# An antibody against UPF0235 protein AUK55_01525

A surface that mixes exposed hydrocarbon with charged side chains makes competing demands on a binder. Nonpolar groups must be covered closely, while any polar group that loses its water needs a new partner. The site considered here, on UPF0235 protein AUK55_01525 from Thermodesulfobacteriota, posed this problem across a set of strands and their adjoining loops. All structures and binding changes described are a model's predictions, not experimental observations.

The target sequence, possibly one domain of the protein: MSGWPCLRATEAGVLLELAIQPRAGGNGIVGLHDGVLKVRLTAPPVEGAANKACIQLLAKTFGVPKSRITLLKGAKARRKTVFLAQLARVDAERILDHLNLER

The starting antibody Fv: VH: QVQLVQSGAEVVKPGASVKVSCKASGYIFILYRMHWVRQAPGQGLEWIGSILPYDGKTNYAQKFQGRATLTVDTSISTAYMELSRLRSDDTAVYYCTRTAKNEGEDEDVWGKGTTVTVSS VL: DIVMTQTPLSLSVTPGQPASISCKSSQSVLDSDGTYYLSWYLQKPGQSPQSLIYKASNRASGVPDRFSGSGSGTDFTLKISRVEAEDVGVYYCGQNLGAILTFGSGTKVEIK

Modelled complex:
Amino acid sequence: MSGWPCLRATEAGVLLELAIQPRAGGNGIVGLHDGVLKVRLTAPPVEGAANKACIQLLAKTFGVPKSRITLLKGAKARRKTVFLAQLARVDAERILDHLNLER
Amino acid sequence: QVQLVQSGAEVVKPGASVKVSCKASGYIFILYRMHWVRQAPGQGLEWIGSILPYDGKTNYAQKFQGRATLTVDTSISTAYMELSRLRSDDTAVYYCTRTAKNEGEDEDVWGKGTTVTVSS
Amino acid sequence: DIVMTQTPLSLSVTPGQPASISCKSSQSVLDSDGTYYLSWYLQKPGQSPQSLIYKASNRASGVPDRFSGSGSGTDFTLKISRVEAEDVGVYYCGQNLGAILTFGSGTKVEIK
């Protein structure tokens, strides 16, 4: 029933598959591409800076404190798996639906 | 290669406590609830309780409330079940199990069991 | 609490013949995600339970395709298309819709 294949429900929260476009003109969620959420960041391609900016953008977007966001995979890669603790899948879907993103 | 490796058999006296461990590997430990189930000789499966490793929150069957204590150590991906004030009808095989609750994950996984014998 | 009622309690099968086991839950095991959280387990003599079917119809790794799970709502069925000697044991259904896991009483399958 989900139109967001980048999301995966777990008993502890939701997993998010995303791809980072660094050094963009602005921070934002771009849309769904090949089952992955494309995210653009102004942060330079310095590894730690992009990761911090990603977590901050996701915290703001999903209304989840940064302490509940964990980068599980892809610390050194554009493709990342992020865990958003204590967030229901349906709430994450609702938030993404309201962003009016290209799918 | 999901594995749940349990601690060895225990023989204990009535009134004592026992603590069984369950070490998980092959998956992200904090994302899956761990359940504890026992089976007395010749009997079916009896749920004891569960714990979510991310936040340590527990649920217990009413029968075990106040006697069973479930904990985790996430640094070593290990779950523990402690049962206190043991009596002879607590003699059973105790299992840990991770269920296929998470979206897109494969099968339920069971430990091999830990035999606990309560003898006078 | 969700009560799982499993029938029959025992089943004696001629090798090569089909077998069918019923599991009925006292209330729906359908989650808001559209998935039935209903599992089947096999406990062979002297062994721990092993996963057979998860999420009502998915075979666990290494499980032969002669095993199939089906059902919806509160009524679920495990079918074995051709029972073999290695299939002897006790079959359990279980549900884990919430933070609680409950089981049927088991069905002992024997070869006659």

Numbering runs sequentially along each chain. Antibody residues are marked VH or VL, and unmarked residues belong to the target.

In the starting complex, VH Leu31 and VH Tyr54 shared a nonpolar patch around Phe83. VH Arg33 formed a salt bridge with Glu11, while CDR-H3 followed the stretch from Arg8 to Glu11, hydrogen-bonding to its backbone and presenting acidic groups to Arg8 and Arg89. Each mutant was made from the running best and compared with it.

## CDR-H2 and CDR-H3 along the strands

The first mutant carried VH Y54F, and its predicted binding was weaker. In CDR-H2, the tyrosine had rested against Ala12, Phe83 and Ala85. Phenylalanine, which lacks only the hydroxyl, kept Phe83 and Ala85 but left Ala12. Elsewhere, VH Ile28 reached Leu72, and VH Arg33 traded a backbone hydrogen bond with Glu11 for close packing. The hydroxyl appeared to be useful, although no hydrogen bond accounted for its value.

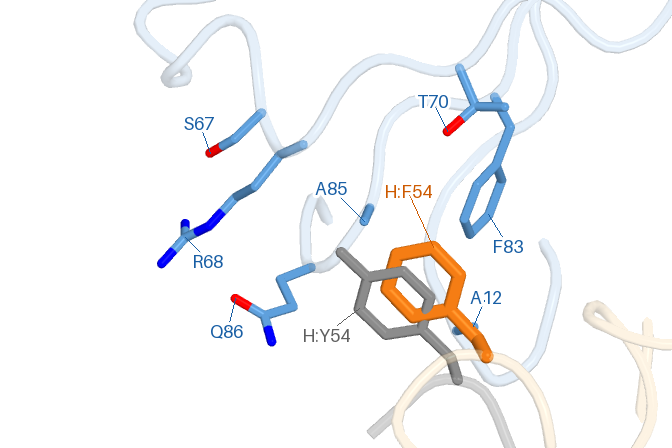
VH Y54F near Ala12, Phe83 and Ala85, with the old side chain in gray, the new one in orange and target residues in blue. In every panel, a dashed line is a polar contact in that particular model; only those that persist from model to model count as bonds in the text.

With VH G104Q, the modelled interaction also got weaker. This CDR-H3 glycine had only grazed Arg8, and the glutamine mutant could not be placed reliably on the target. Glycine permits backbone angles that other residues resist, so the loop may have needed that freedom, or lacked room for a side chain.

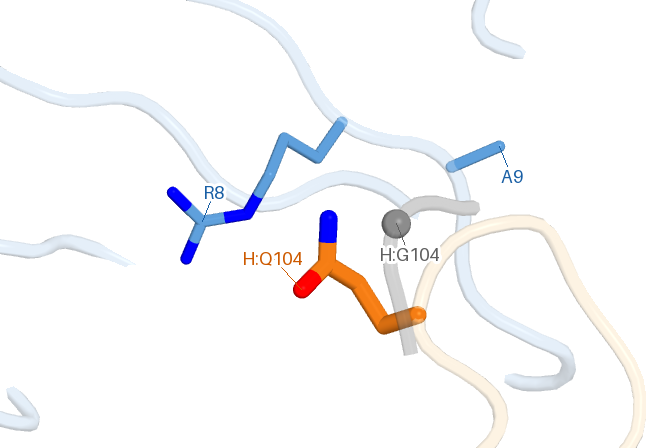
VH G104Q beside Arg8 and Ala9.

VH A100S made predicted binding stronger and became the running best. Neither alanine nor serine at this CDR-H3 position touched the target consistently. VH Ile28 gained contact with Leu72, while VH Leu52 and VH Tyr54 drew away from Ala12 and VH Arg33 lost its backbone hydrogen bond to Glu11. These shifts did not explain the gain, though the added hydroxyl might have helped to set the loop's shape.

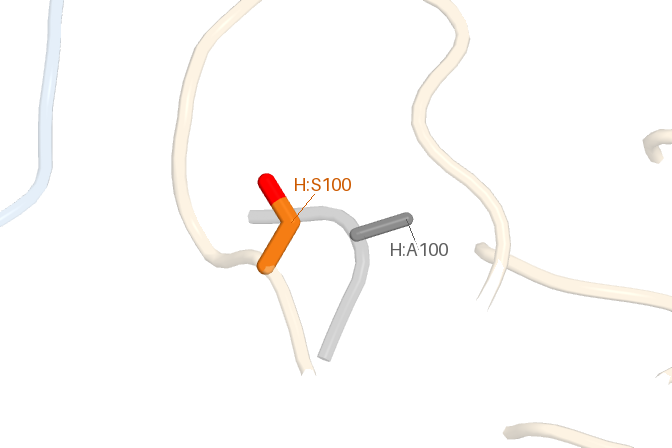
VH A100S, with no target residue close enough to be drawn.

Predicted binding was weaker for VH Y54N. In the running best, the tyrosine lay against Phe83 and Ala85; the shorter asparagine met Ala12 and Phe83 instead. New contacts from VH Ile30 to Phe83, VH Arg33 to Glu11 and VH Leu52 to Ala12 did not compensate. A small polar amide was probably a poor substitute for a broad ring over this nonpolar surface.

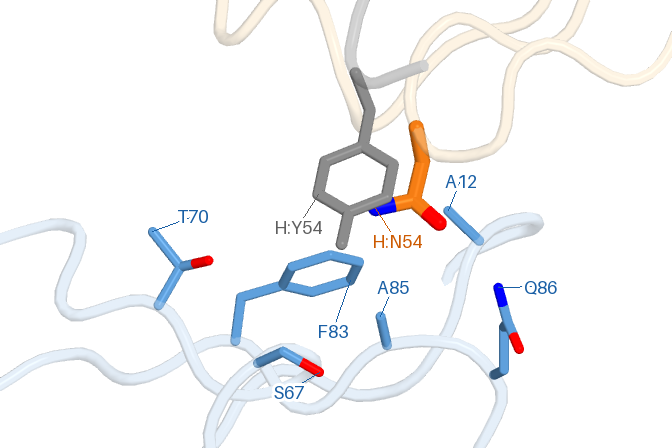
VH Y54N near Ala12, Phe83 and Ala85.

The next mutant combined VH Y54N with VH E103D, and the modelled interaction was again weaker. Asparagine exchanged Ala85 for Ala12 as before. In CDR-H3, aspartate preserved what glutamate had done: close contact and hydrogen bonds with Arg8 and Ala9, and a salt bridge to Arg89. The shorter acid could evidently reach the same partners, but its own effect was uncertain because VH Y54N had been unfavorable alone.

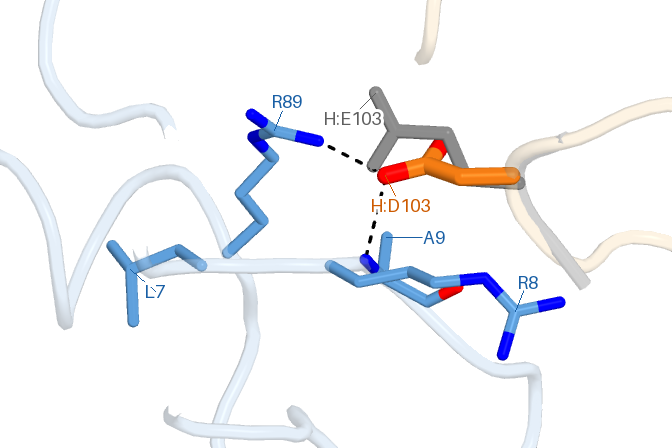
VH E103D among Leu7, Arg8, Ala9 and Arg89.

## CDR-H1 between Phe83, Glu11 and Arg8

Together, VH L31I and VH R33N made predicted binding much weaker. The leucine had spanned Leu15, Leu72 and Phe83, whereas isoleucine, which branches closer to the backbone, missed Leu72. Asparagine replaced the arginine's salt bridge to Glu11 with a hydrogen bond from a neutral group. Either poorer shape matching or the lost charge pair could have been responsible.

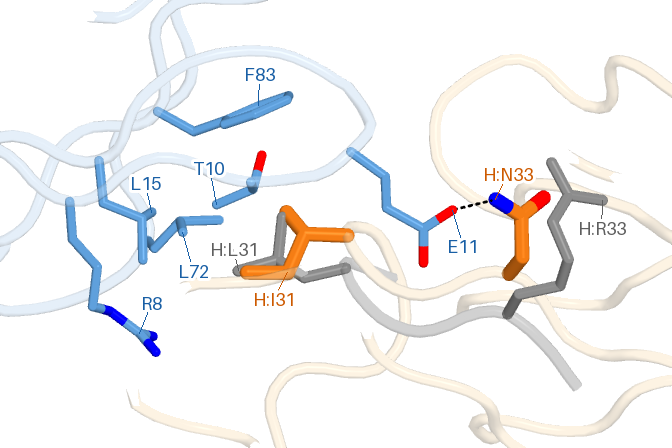
VH L31I and VH R33N near Glu11, Leu15, Leu72 and Phe83.

The modelled interaction got much weaker with VH L31M and VH Y32R as well. Methionine kept Leu15 and Phe83 but touched Thr10 in place of Leu72. VH Tyr32 had hydrogen-bonded to Arg8; its arginine replacement paired with Glu11, while VH Arg33 lost its own salt bridge there and formed a backbone hydrogen bond. The new positive charge thus seemed to displace an existing partner, although the two changes could not be judged separately.

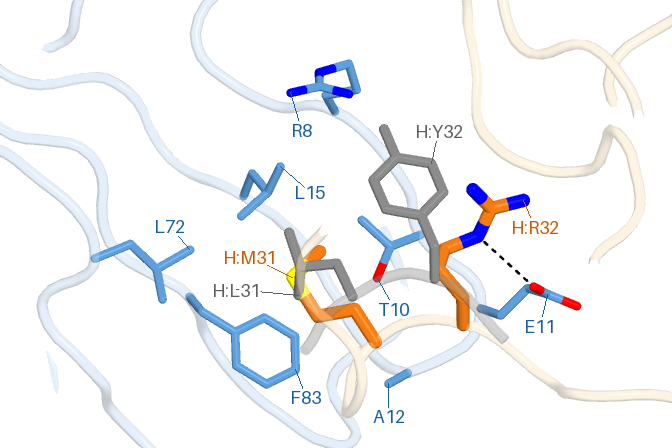
VH L31M and VH Y32R near Arg8, Thr10, Glu11, Leu15, Leu72 and Phe83.

VH Y32S, made alone, gave weaker predicted binding. The tyrosine's hydrogen bond to Arg8 disappeared, and serine found no lasting partner on the target. Both side chains carry a hydroxyl, but serine offers neither the reach of tyrosine nor a ring to support neighboring loops, and either might have mattered.

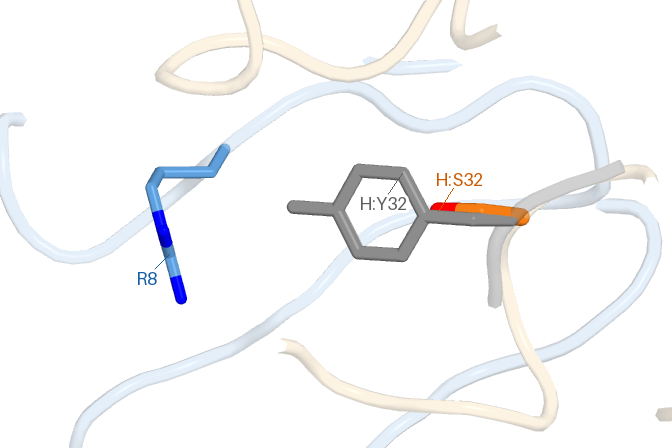
VH Y32S and Arg8.

For VH L31A, the modelled interaction was much weaker. Leucine had covered Leu15, Leu72 and Phe83, and with only a methyl group in its place the antibody had no dependable modelled position. This single change suggested that filling the nonpolar patch helped to anchor the complex.

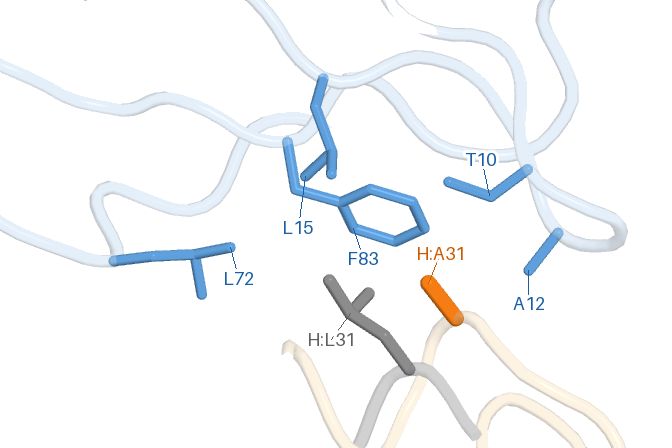
VH L31A facing Leu15, Leu72 and Phe83.

## The Glu11 loop and the patch beside it

VH N102D left predicted binding much weaker. The CDR-H3 asparagine had lain against Thr10 and hydrogen-bonded to the backbone of Glu11, but the mutant's arrangement on the target was uncertain. Aspartate is nearly the same shape, yet it has no side-chain hydrogen bond donor and brings a negative charge close to Glu11. Either difference could have disturbed the fit.

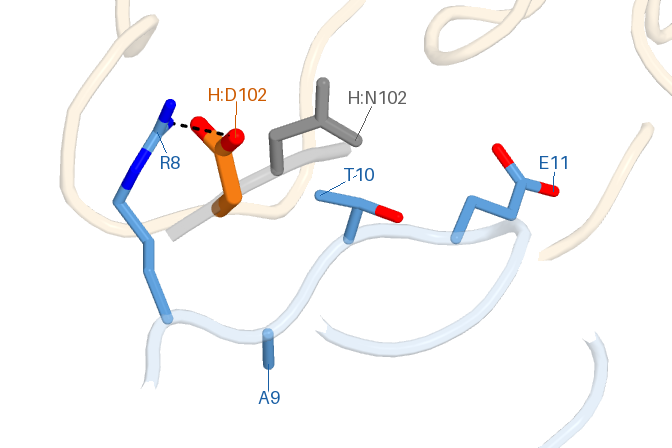
VH N102D beside Arg8, Ala9, Thr10 and Glu11.

With VH I28T, the modelled interaction got stronger, and this mutant became the running best, retaining VH Ser100. The CDR-H1 isoleucine had touched Leu72 and Lys73, and threonine kept only Leu72. A smaller, partly polar side chain may have suited this edge of the patch, preserving some nonpolar contact while putting less hydrocarbon beside a charged lysine.

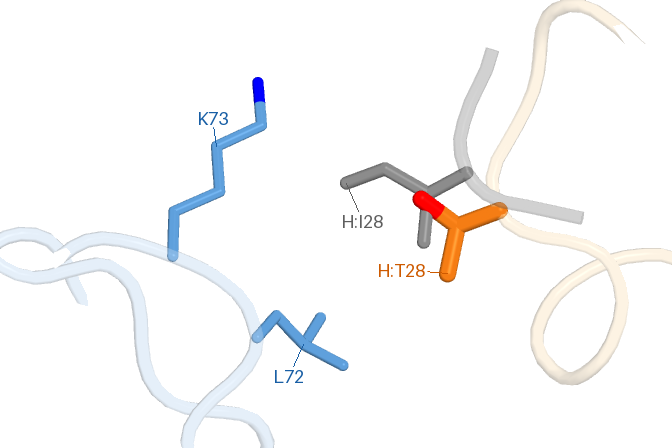
VH I28T beside Leu72 and Lys73.

Predicted binding became much weaker with VH L31V. Leucine, which now contacted Leu15 and Phe83, gave way to a shorter side chain that met Thr10 and Phe83. VH Ile30 took over Leu72 from VH Thr28, and VH Lys101 lost contact with Glu11. Being nonpolar was apparently not enough at VH position 31, where leucine's length and branching seemed to matter too.

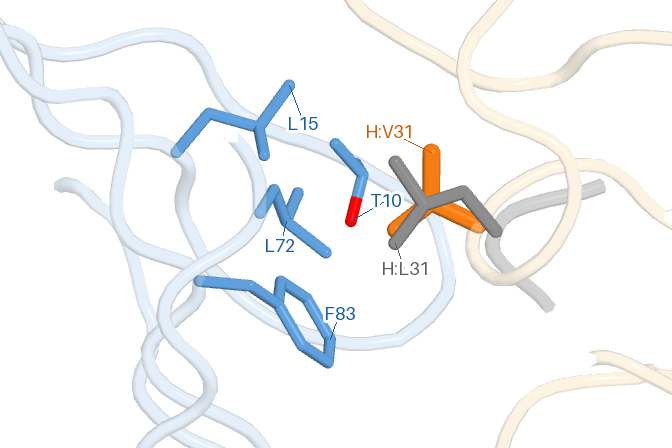
VH L31V near Thr10, Leu15, Leu72 and Phe83.

The mutant VH K101Y likewise had a much weaker modelled interaction. The CDR-H3 lysine had lain alongside Glu11, and the tyrosine version yielded no trustworthy placement. Although the lysine had formed no salt bridge, its flexible chain and positive charge plausibly suited this acidic neighbor better than a bulky, neutral ring.

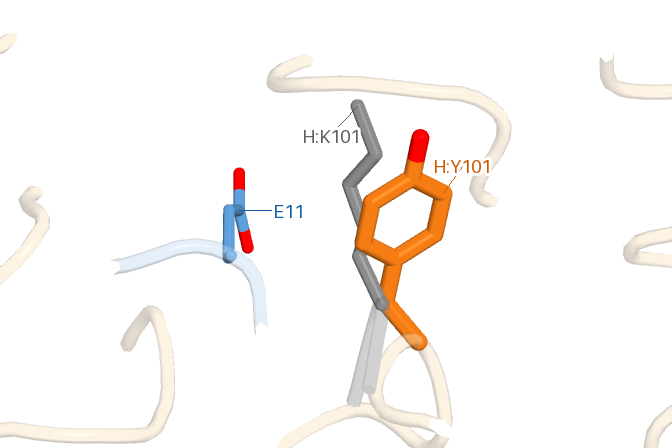
VH K101Y beside Glu11.

Pairing VH L31S with VH N102G made predicted binding weaker. Serine gave up Leu15 but kept Phe83, hydrogen-bonded to Thr10 and formed backbone-to-backbone bonds with Glu11 and Ala12. Glycine lost the asparagine's bond to Glu11 and only brushed Ala9 and Thr10. CDR-H1 appeared to shift, with VH Thr28 moving from Leu72 to Leu15 and VH Ile30 meeting Thr70 and Leu72. Meanwhile, Arg8 lost its hydrogen bond with VH Tyr32 and its salt bridge with VH Asp106.

The penalty was smaller than for VH L31A or VH N102D alone. The new hydrogen bonds may have offered partial compensation, but neither change was isolated.

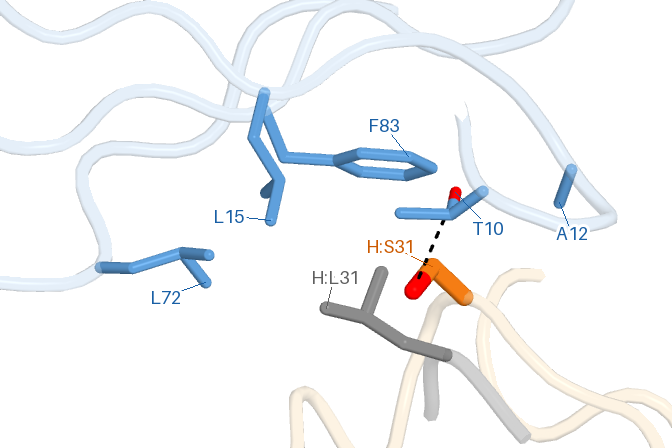
VH L31S near Thr10, Ala12, Leu15, Leu72 and Phe83.

## The rim and the residues behind it

The modelled interaction got stronger when VH P53A was combined with VL N96H, and both changes entered the running best. These positions, in CDR-H2 and CDR-L3, had no persistent contact with the target before or after. Elsewhere, VH Ile30 gained Phe83 and VH Leu52 gained Glu11, while VH Tyr32 lost its hydrogen bond to Arg8. Removing proline's backbone constraint might have let CDR-H2 settle differently, or histidine might have altered the support from VL. Neither could be credited individually.

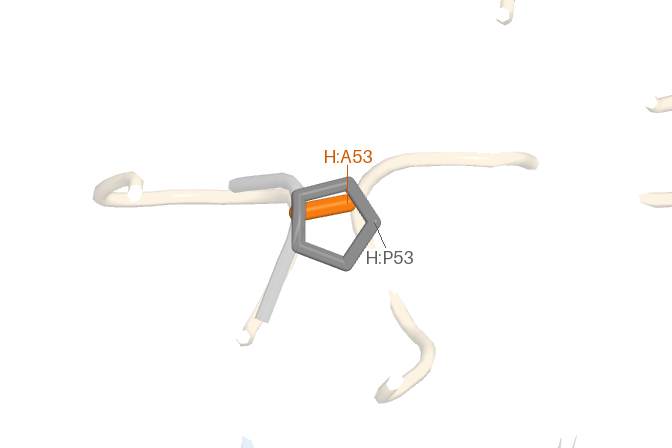
VH P53A, with no target residue near enough to be shown.

VH Y54F was tried again in this background, and predicted binding was weaker. Tyrosine now reached Ala12, Phe83, Ala85 and Gln86, while phenylalanine retained only Phe83 and Ala85, and VH Leu52 slipped away from Glu11. Taken with the asparagine result, this suggested that the position benefited from both a ring over the patch and a polar tip at its border.

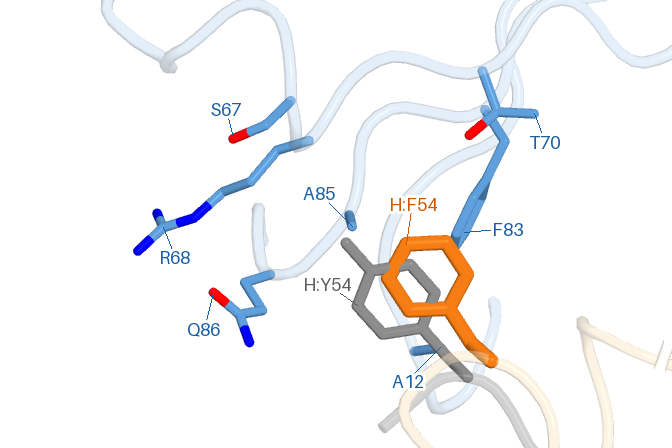
VH Y54F near Ala12, Phe83, Ala85 and Gln86.

VH Y32M made the modelled interaction much weaker. By then the tyrosine only skimmed Arg8, and methionine made no sustained contact, but the salt bridge between VH Asp106 and Arg8 was lost. So slight a direct contact could hardly explain the penalty. The ring may have organized the surrounding loops, a role that would also fit the serine and arginine results.

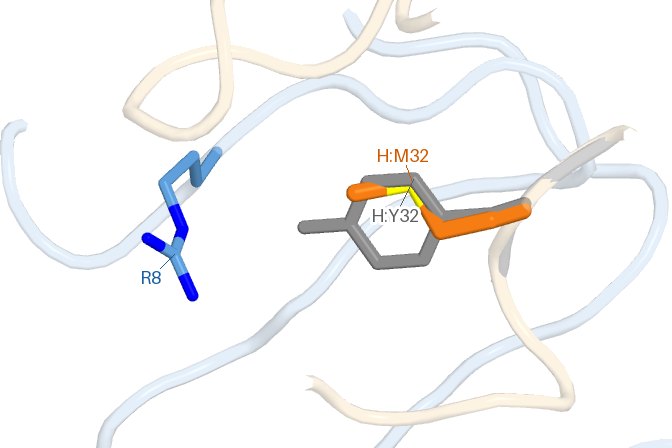
VH Y32M and Arg8.

## What the site asks of a binder

The best design carried VH I28T, VH P53A, VH A100S and VL N96H. Its predicted binding was much stronger than that of the starting antibody, and its interface was modelled with confidence.

Its sequences were: VH: QVQLVQSGAEVVKPGASVKVSCKASGYTFILYRMHWVRQAPGQGLEWIGSILAYDGKTNYAQKFQGRATLTVDTSISTAYMELSRLRSDDTAVYYCTRTSKNEGEDEDVWGKGTTVTVSS VL: DIVMTQTPLSLSVTPGQPASISCKSSQSVLDSDGTYYLSWYLQKPGQSPQSLIYKASNRASGVPDRFSGSGSGTDFTLKISRVEAEDVGVYYCGQHLGAILTFGSGTKVEIK

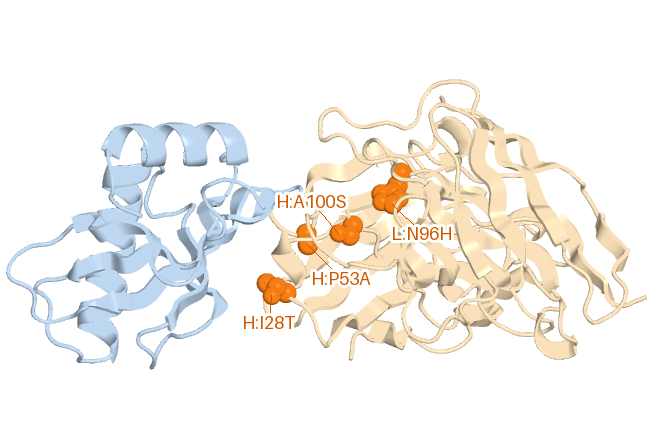
The whole final complex, with the target in pale blue, the antibody in pale orange and the side chains that differ from the start as orange spheres.

The predictions favored nonpolar cover of a particular shape: leucine at VH position 31 over Leu15, Leu72 and Phe83, and tyrosine at VH position 54 over Phe83 and Ala85. At the edge, beside Leu72, they preferred threonine to isoleucine at VH position 28.

Around Glu11, they favored the flexible, positive VH Lys101 and the neutral amide of VH Asn102. VH Arg33 supplied the salt bridge there, though it was never changed alone. VH Glu103 held the Arg8–Ala9 stretch and paired with Arg89, while VH Asp106 paired with Arg8. VH Tyr32 and VH Gly104 were worth keeping despite their scant direct contact.

The predictions argued against shrinking VH Leu31, removing the ring at VH position 32 or 54, dropping the hydroxyl of VH Tyr54, or confronting Glu11 with an acid at VH position 102 or a ring at VH position 101. The modelled gains came from modest changes at the edge of the interface and behind it, with the central side chains left in place.